Designing a nanobody against a T9SS type B sorting domain

A tryptophan on a beta strand is the most distinctive residue of this site. Around it lie a valine-glycine-asparagine stretch of strand and a loop in which two arginines flank a tyrosine and a glycine. The target is a T9SS type B sorting domain-containing protein from Flavobacteriaceae, and the binder is a 120-residue nanobody. Every verdict on binding, like every structure here, is computed rather than measured.

Target sequence: MVVEDENGCTAEAQINMEFIDIEIPNFFTPNDDGDNDTWVPENLEGFPRARVEVFDRYGRIITQFGHKGEWDGTYNGSLLPTGDYWYTITLDGGRQFVGNVTLYR

Starting nanobody: QVQLQESGGGLVQAGGSLRLSCAASGSTSSIDYMGWYRQAPGKEREFVAGIRRGGSTGYADSVKGRFTISRDNDTVYLQMNSLKPEDTAVYYCAALAERISRRGSYELYWGQGTQVTVSS

A model of the two together, with the target as the first chain:
Amino acid sequence: MVVEDENGCTAEAQINMEFIDIEIPNFFTPNDDGDNDTWVPENLEGFPRARVEVFDRYGRIITQFGHKGEWDGTYNGSLLPTGDYWYTITLDGGRQFVGNVTLYR
Amino acid sequence: QVQLQESGGGLVQAGGSLRLSCAASGSTSSIDYMGWYRQAPGKEREFVAGIRRGGSTGYADSVKGRFTISRDNDTVYLQMNSLKPEDTAVYYCAALAERISRRGSYELYWGQGTQVTVSS
């Protein structure tokens, strides 16, 4: 096969597909306007063994979900207030992300 | 960068009391939250109690009125009164700390756990 064209298009595309990692939003607005109504790390579907946990400010576990889940800003069916929540995201190989997310109403 | 050391677990009869301690060492000025979680055999880990840097506290419904969390500097305590057999579990201390070198980035640290066994 002849070497691909030198502007790196093919190699860049392959690298992007192979190295797309999660991207973690730091806020969402569950106000039913069609924008940012749920919280989920981008590209989470690419990590079938992912586990996400969300906690309130006191450490109570609010929700847990895998690679196909998301959080709509509720706890046991009740709307949660505007505020800061924190999360853990565990991926393969012991990779873990811990941070906060702001719920705006 | 933070190490947690639990103590105070043991065997106690129902209705008795225990006081757990968790001492944090290392880069402790960045700790924003400390709390207690527990795990019984065959169950998922569950929240027990937590305390924020500013002193505000939260409790699981199953322990409200029986357990009290408190903090003295970098040591958190869990006073457990009126213990029941269903409180039997390994109790873990956790600390949430902001990374000193990267603000807005956090780490969650866990202790090794201390066994609490409540017999009838």

Numbering is sequential along each chain, with no antibody scheme. At the start, binder Tyr33 in CDR1, Tyr37 and Phe47 in the framework, and Arg52 and Tyr59 in CDR2 meet the target loop from Arg57 to Arg60. From CDR3, Leu96, Tyr106 and Leu108 cover target Trp86 and the strand from Val98 to Asn100. Each candidate mutates the current lead, the best nanobody so far.

The first candidate has threonine in place of Ser105, a CDR3 residue with no lasting target contact. It is predicted to stick about as well as the starting design, which remains the lead. The threonine only grazes target Val98, probably too lightly to matter.

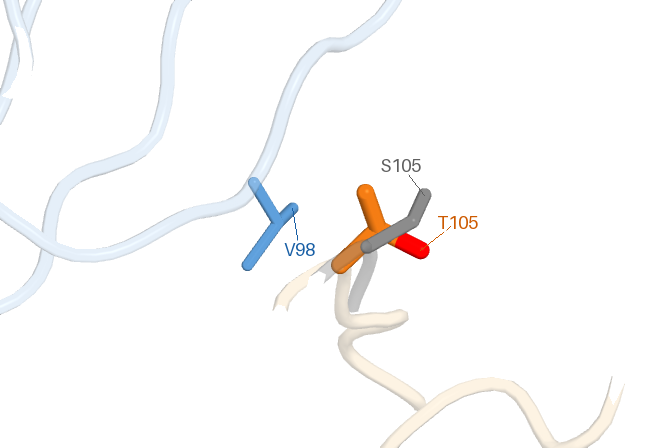
Threonine in place of Ser105 near target Val98, with the old side chain gray, the new one orange and the target blue. Each close-up shows one of several predicted models, with close polar atoms joined by dashes; only those that persist from model to model count as bonds in the text.

Next comes methionine in place of Tyr33, which hydrogen-bonds to the backbone of target Tyr58 and rests against Tyr58, Gly59 and Trp86. This makes a far poorer predicted binder, and it is dropped. No reliable bound arrangement emerges. Methionine has neither a flat ring nor a hydroxyl, and either loss could be responsible.

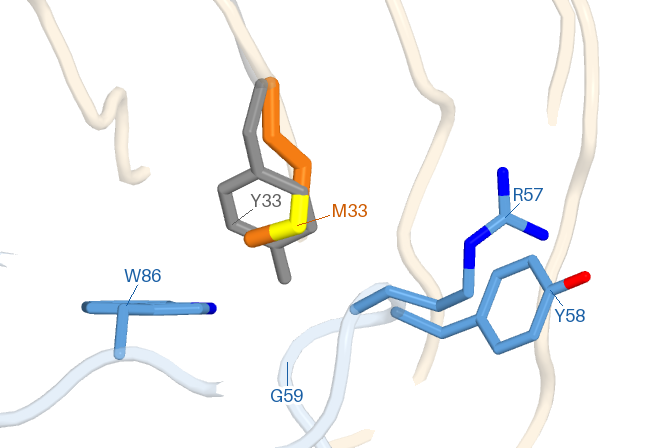
Methionine in place of Tyr33, overlaid on the lead's pose by target Tyr58, Gly59 and Trp86.

Phenylalanine in place of that same Tyr33 is paired with glutamate in place of Thr57, a CDR2 residue that brushes target Tyr58. The modelled interface becomes much weaker, so the lead stands. The nanobody cannot be placed with confidence. Since the ring survives, I suspect the lost hydroxyl, but the glutamate could also be at fault.

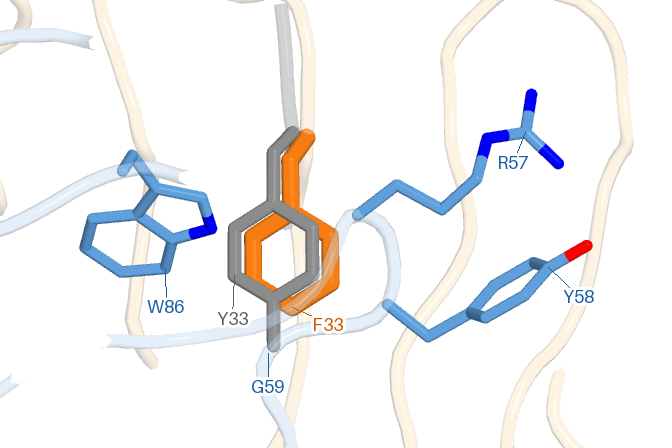
Phenylalanine in place of Tyr33, overlaid on the lead's pose by target Tyr58, Gly59 and Trp86.

Arginine in place of Tyr33 comes with lysine in place of Arg52, which lies against target Arg57 and hydrogen-bonds to its backbone despite their like charges. The pair seems to hurt predicted binding badly and is discarded. Its docking is uncertain, though trading an aromatic ring for a positive charge beside an arginine-bearing loop looks unfavorable.

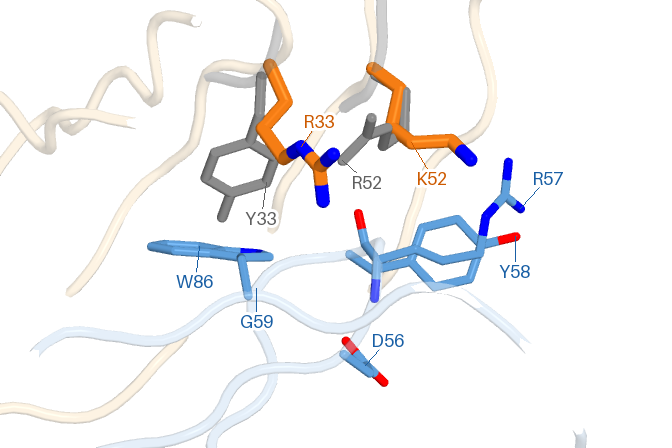
Arginine in place of Tyr33 and lysine in place of Arg52, overlaid on the lead's pose by target Arg57, Tyr58 and Trp86.

Now take proline in place of Ile100, a CDR3 residue with no persistent hold on the target. This candidate is predicted to bind more tightly and becomes the current lead. Proline makes no steady contact either, so contacts do not explain the gain. Its ring restricts the backbone and may favor a useful CDR3 shape.

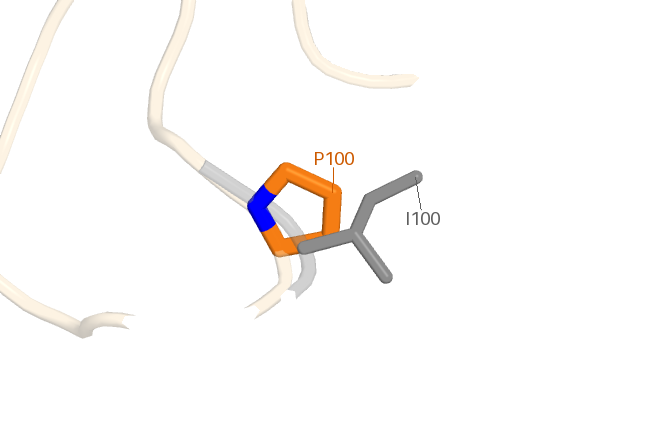
Proline in place of Ile100, with no target residue near enough to draw.

Methionine in place of Gly50, which grazes target Tyr58 from CDR2, accompanies glutamine in place of Tyr106. That tyrosine lies along target Val98, Gly99 and Asn100, pairing backbones with Val98 and hydrogen-bonding to Asn100. Introducing both is expected to lower binding sharply, and neither is kept. No convincing complex forms in the model. Crowding at 50 and lost ring packing at 106 are both plausible causes.

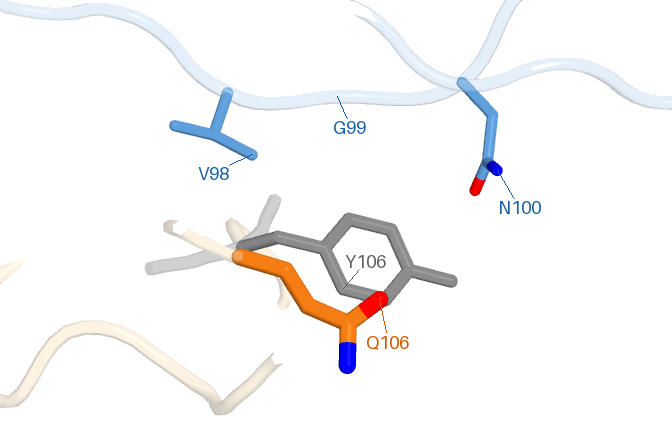
Glutamine in place of Tyr106, overlaid on the lead's pose by target Val98, Gly99 and Asn100.

In CDR2, phenylalanine in place of Arg52 joins leucine in place of Ser56. The arginine now leans on target Tyr58 as well as Arg57, and the serine lightly touches both. This binder is predicted to stick far worse than the current lead and is set aside. Its position is unresolved; losing the arginine's hydrogen bond or adding bulk beside the loop may be why.

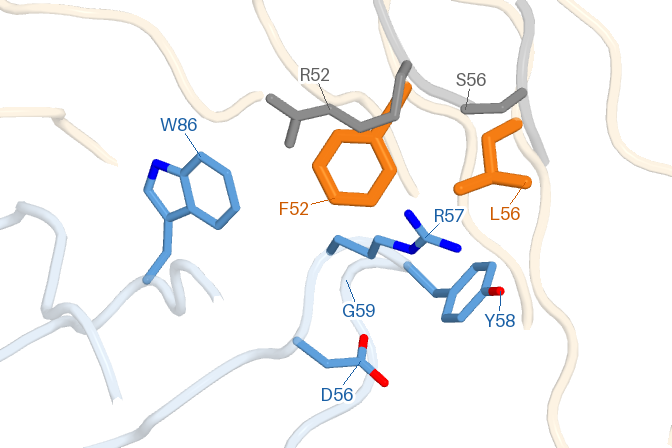
Phenylalanine in place of Arg52 and leucine in place of Ser56, near target Asp56, Arg57 and Tyr58.

Proline in place of that Ser56 is then combined with serine in place of Leu108, which sits against target Trp86 and Val98. These mutations make a much poorer binder in the prediction and are not retained. There is no trustworthy structure to inspect, but serine would cover less hydrophobic surface, and proline could distort CDR2.

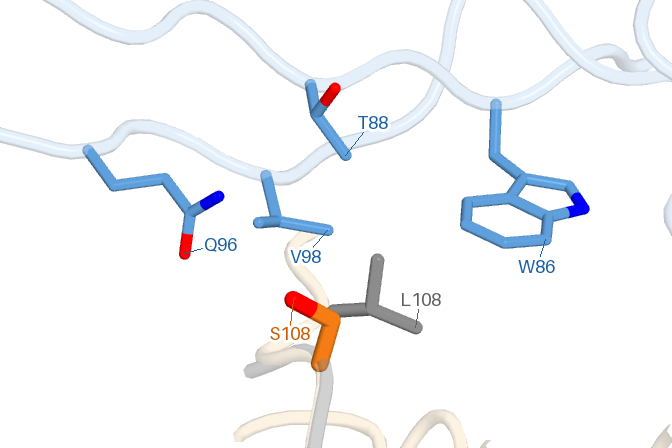
Serine in place of Leu108, overlaid on the lead's pose by target Trp86 and Val98.

The next candidate has glutamate in place of Asp32 in CDR1 and aspartate in place of Gly54 in CDR2. Neither old residue steadily touches the target. The computed interface becomes stronger, and both mutations join Pro100 in the current lead. Glu32 still has no steady partner, while Asp54 just reaches target Arg57. Charge attraction is a reasonable guess, although neither mutation is tested alone.

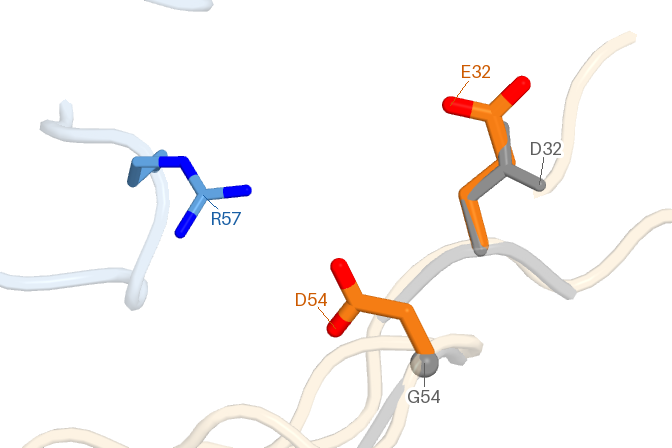
Aspartate in place of Gly54 and glutamate in place of Asp32, with target Arg57.

Valine in place of Thr57 swaps a hydroxyl for a methyl at the edge of target Tyr58. It seems not to matter for predicted binding, so threonine stays. Valine makes the same glancing contact, suggesting that the hydroxyl contributes little.

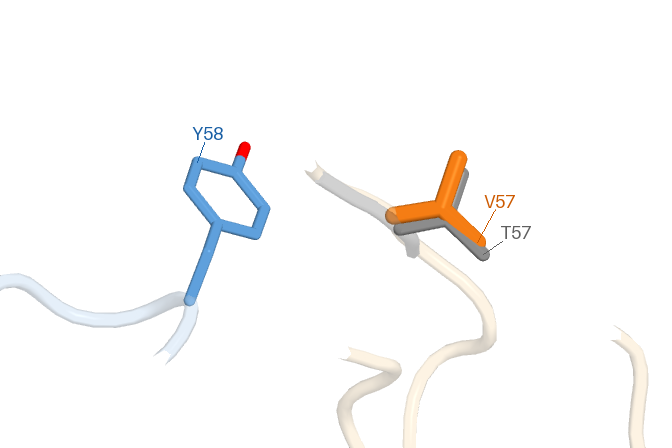
Valine in place of Thr57, beside target Tyr58.

Alanine in place of Gly50, still grazing target Tyr58, comes with tyrosine in place of Ser56, which now hydrogen-bonds to target Arg57. This candidate is predicted to bind far more loosely and is dropped. It finds no dependable placement. Both residues grow, so the loop may be crowded, and the serine's hydrogen bond is probably lost.

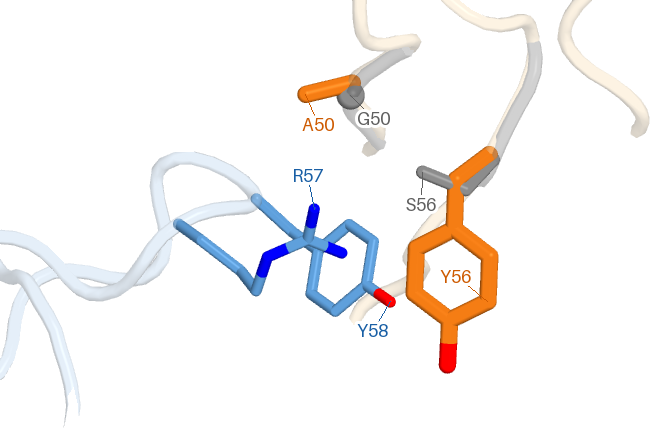
Tyrosine in place of Ser56 and alanine in place of Gly50, overlaid on the lead's pose by target Arg57 and Tyr58.

In CDR3, aspartate in place of Glu98 and aspartate in place of Ser101 alter residues without stable target contacts. Introducing them raises predicted binding, and both pass into the current lead. Neither aspartate engages the target steadily, but binder Gly104 gains a backbone-to-backbone hydrogen bond with target Asn100, and binder Tyr106 now reaches target Trp86. The effect looks indirect, perhaps a better seating of CDR3 on the strands.

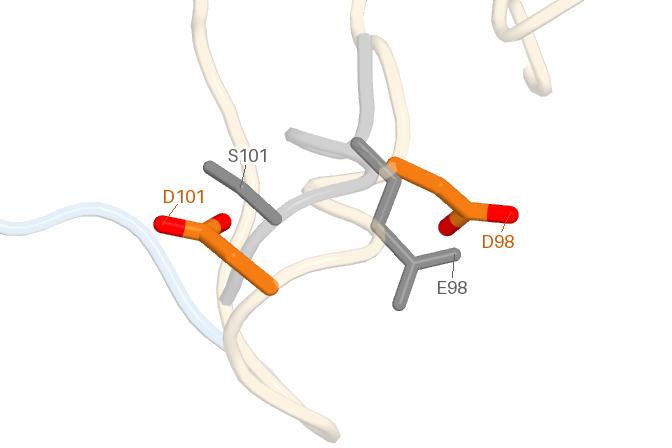
Aspartates in place of Glu98 and Ser101, with no target residue near enough to draw.

Asparagine in place of Ser56, the hydrogen-bond partner of target Arg57, is paired with serine in place of Leu96, which rests on target Trp86. The resulting binder is expected to stick much less well than the current lead, which stays. Its bound geometry is uncertain. Uncovering the tryptophan is a likely cost, though asparagine may also fit poorly.

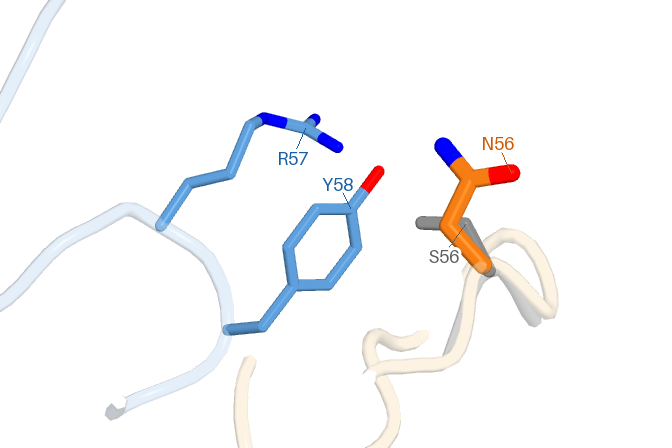
Asparagine in place of Ser56, overlaid on the lead's pose by target Arg57 and Tyr58.

Next are glutamate in place of Ser105, which skims target Val98 and Gly99, and aspartate in place of Tyr106, which spans target Trp86 and Val98 through Asn100. They make a poorer predicted binder and are not kept. Asp106 retains the backbone bond to target Val98 and packing against Val98 and Gly99, but loses Trp86 and Asn100. Binder Glu105 also pairs backbones with target Val98, as does binder Gly104, which leaves Asn100. Binder Arg103 picks up target Asn26, while binder Arg52 slips off target Tyr58. The new contacts apparently cannot repay those lost, including the ring's broad coverage.

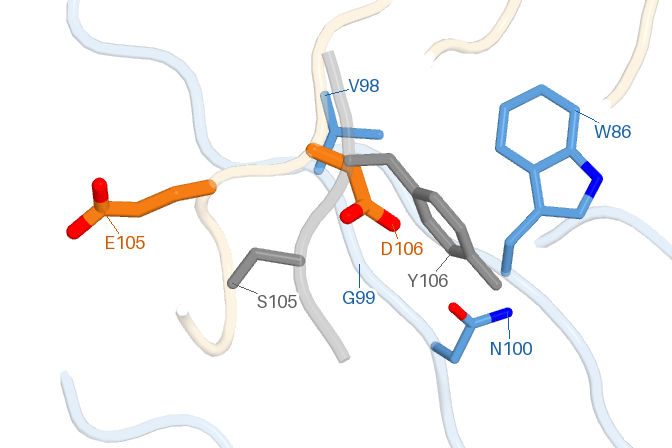
Aspartate in place of Tyr106 and glutamate in place of Ser105, by target Trp86, Val98, Gly99 and Asn100.

Leucine in place of Arg52, the partner of target Arg57 and Tyr58, comes with isoleucine in place of Leu96, on target Trp86. The modelled interface becomes weaker, leaving the lead unchanged. Leu52 still lies against Arg57 but loses the hydrogen bond and the Tyr58 contact. Ile96 stays on the tryptophan, which gains binder Glu32 as a neighbor and loses binder Tyr33. At target Asn100, binder Tyr106 trades packing for a hydrogen bond, and binder Gly104 lets go. Arginine's contacts may be worth its charge repulsion, though the branched isoleucine could share the blame.

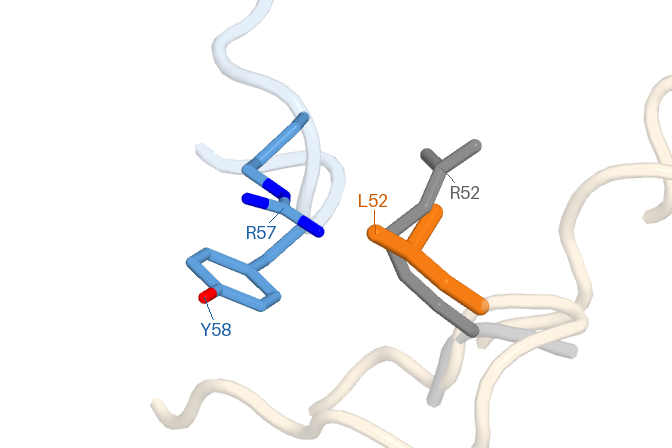
Leucine in place of Arg52, beside target Arg57 and Tyr58.

Asparagine in place of Leu108, which touches target Trp86 and Val98, is tried alone. It seems to hurt computed binding severely and is rejected. Asparagine keeps the Val98 contact but loses Trp86. As the two side chains are similar in size, this position probably needs a hydrophobic surface against the tryptophan.

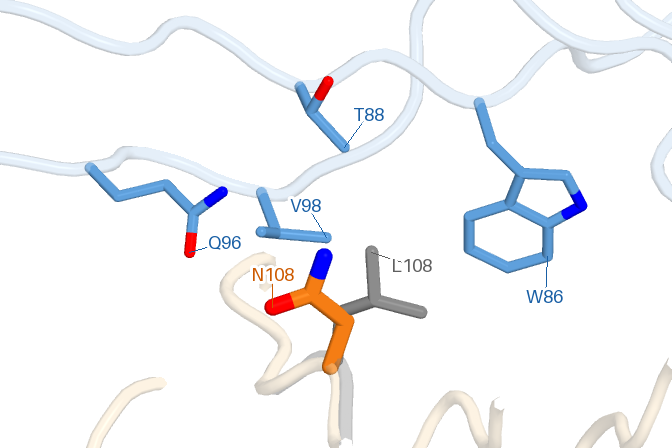
Asparagine in place of Leu108, by target Trp86 and Val98.

Phenylalanine in place of Arg52 returns with aspartate in place of Leu108, changing partners of target Arg57 and Trp86 respectively. The candidate is predicted to bind much more loosely and is dropped. No credible complex emerges. A charge on the hydrophobic patch would plausibly be costly, and phenylalanine cannot supply the arginine's hydrogen bond.

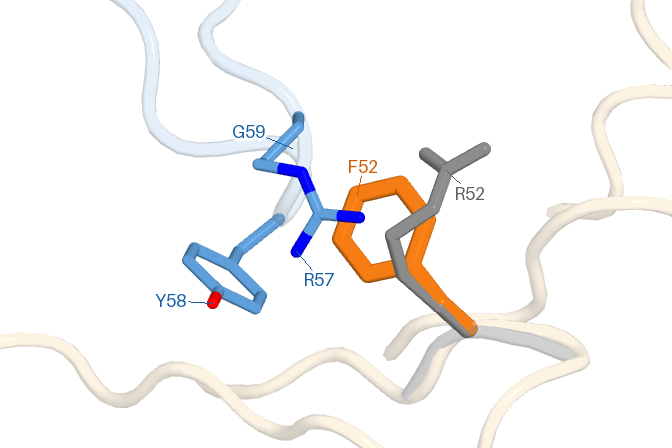
Phenylalanine in place of Arg52, overlaid on the lead's pose by target Arg57, Tyr58 and Gly59.

Threonine in place of Ser105 comes up again, now with the serine skimming target Val98 and Gly99. Introducing it leaves predicted binding essentially intact, and the lead keeps serine. Threonine makes the same faint contacts, so its extra methyl appears to add little.

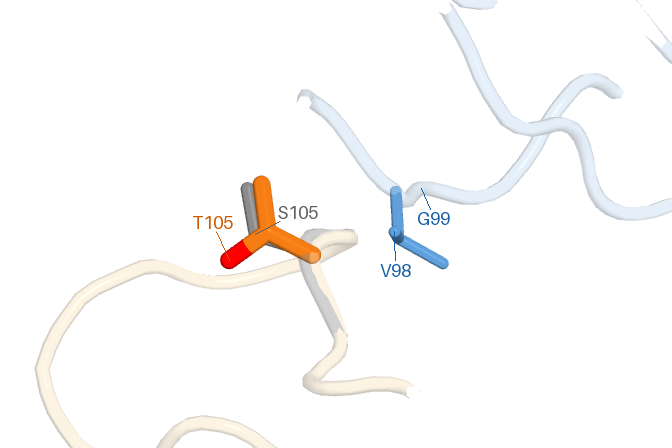
Threonine in place of Ser105, by target Val98 and Gly99.

Tryptophan in place of Arg52, against target Arg57 and Tyr58, is combined with alanine in place of Gly104, whose backbone bonds to target Asn100. This binder is predicted to stick far worse than the current lead and is discarded. The model cannot settle its placement. The indole may be too bulky, or alanine may resist a backbone shape that glycine allows.

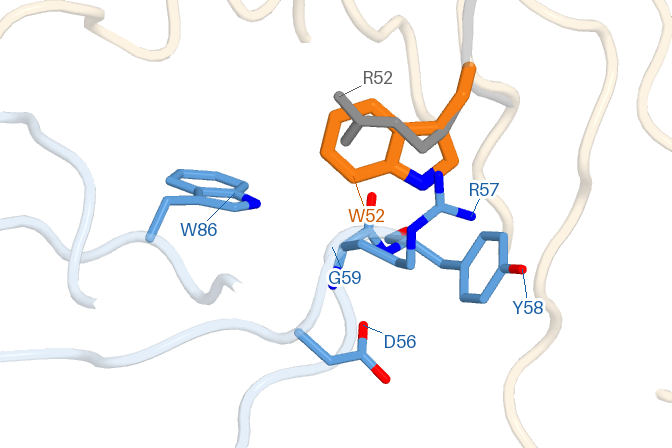
Tryptophan in place of Arg52, overlaid on the lead's pose by target Asp56, Arg57 and Tyr58.

The best design overall carries Glu32, Asp54, Asp98, Pro100 and Asp101. It is predicted to bind far better than the start, with a confidently modelled interface.

Final nanobody: QVQLQESGGGLVQAGGSLRLSCAASGSTSSIEYMGWYRQAPGKEREFVAGIRRDGSTGYADSVKGRFTISRDNDTVYLQMNSLKPEDTAVYYCAALADRPDRRGSYELYWGQGTQVTVSS

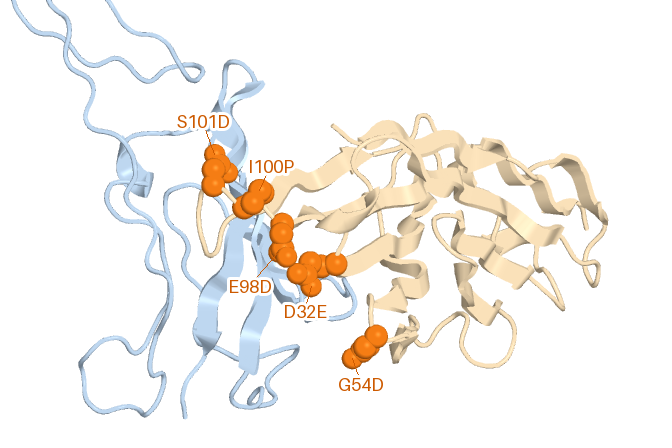
The final complex, with the target pale blue, the binder pale orange and side chains that differ from the start as orange spheres.

The predictions favor a binder that holds both the target's loop and its strands. At the loop, they favor tyrosine at binder position 33 and arginine at 52, each combining packing with a hydrogen bond to the target backbone, alongside small Gly50 and hydrogen-bonding Ser56. The evidence for 50, 52 and 56 comes only from paired mutations. Binder Tyr37, Phe47 and Tyr59 also hold the loop, and binder Glu44 forms a salt bridge with target Arg51, though none of these is varied.

Over target Trp86 and Val98, the predictions favor hydrophobic cover from binder Leu108 and, less certainly, Leu96 and Tyr106, with binder Gly104 bonding to the backbone of target Asn100. They argue against polar replacements in that cover and against bulkier residues at binder positions 50, 52 and 56. Conservative changes at 57 and 105 make little difference. The predicted gains come from leaving the main contact residues alone and adjusting their surroundings, here with acidic side chains and a proline in CDR3.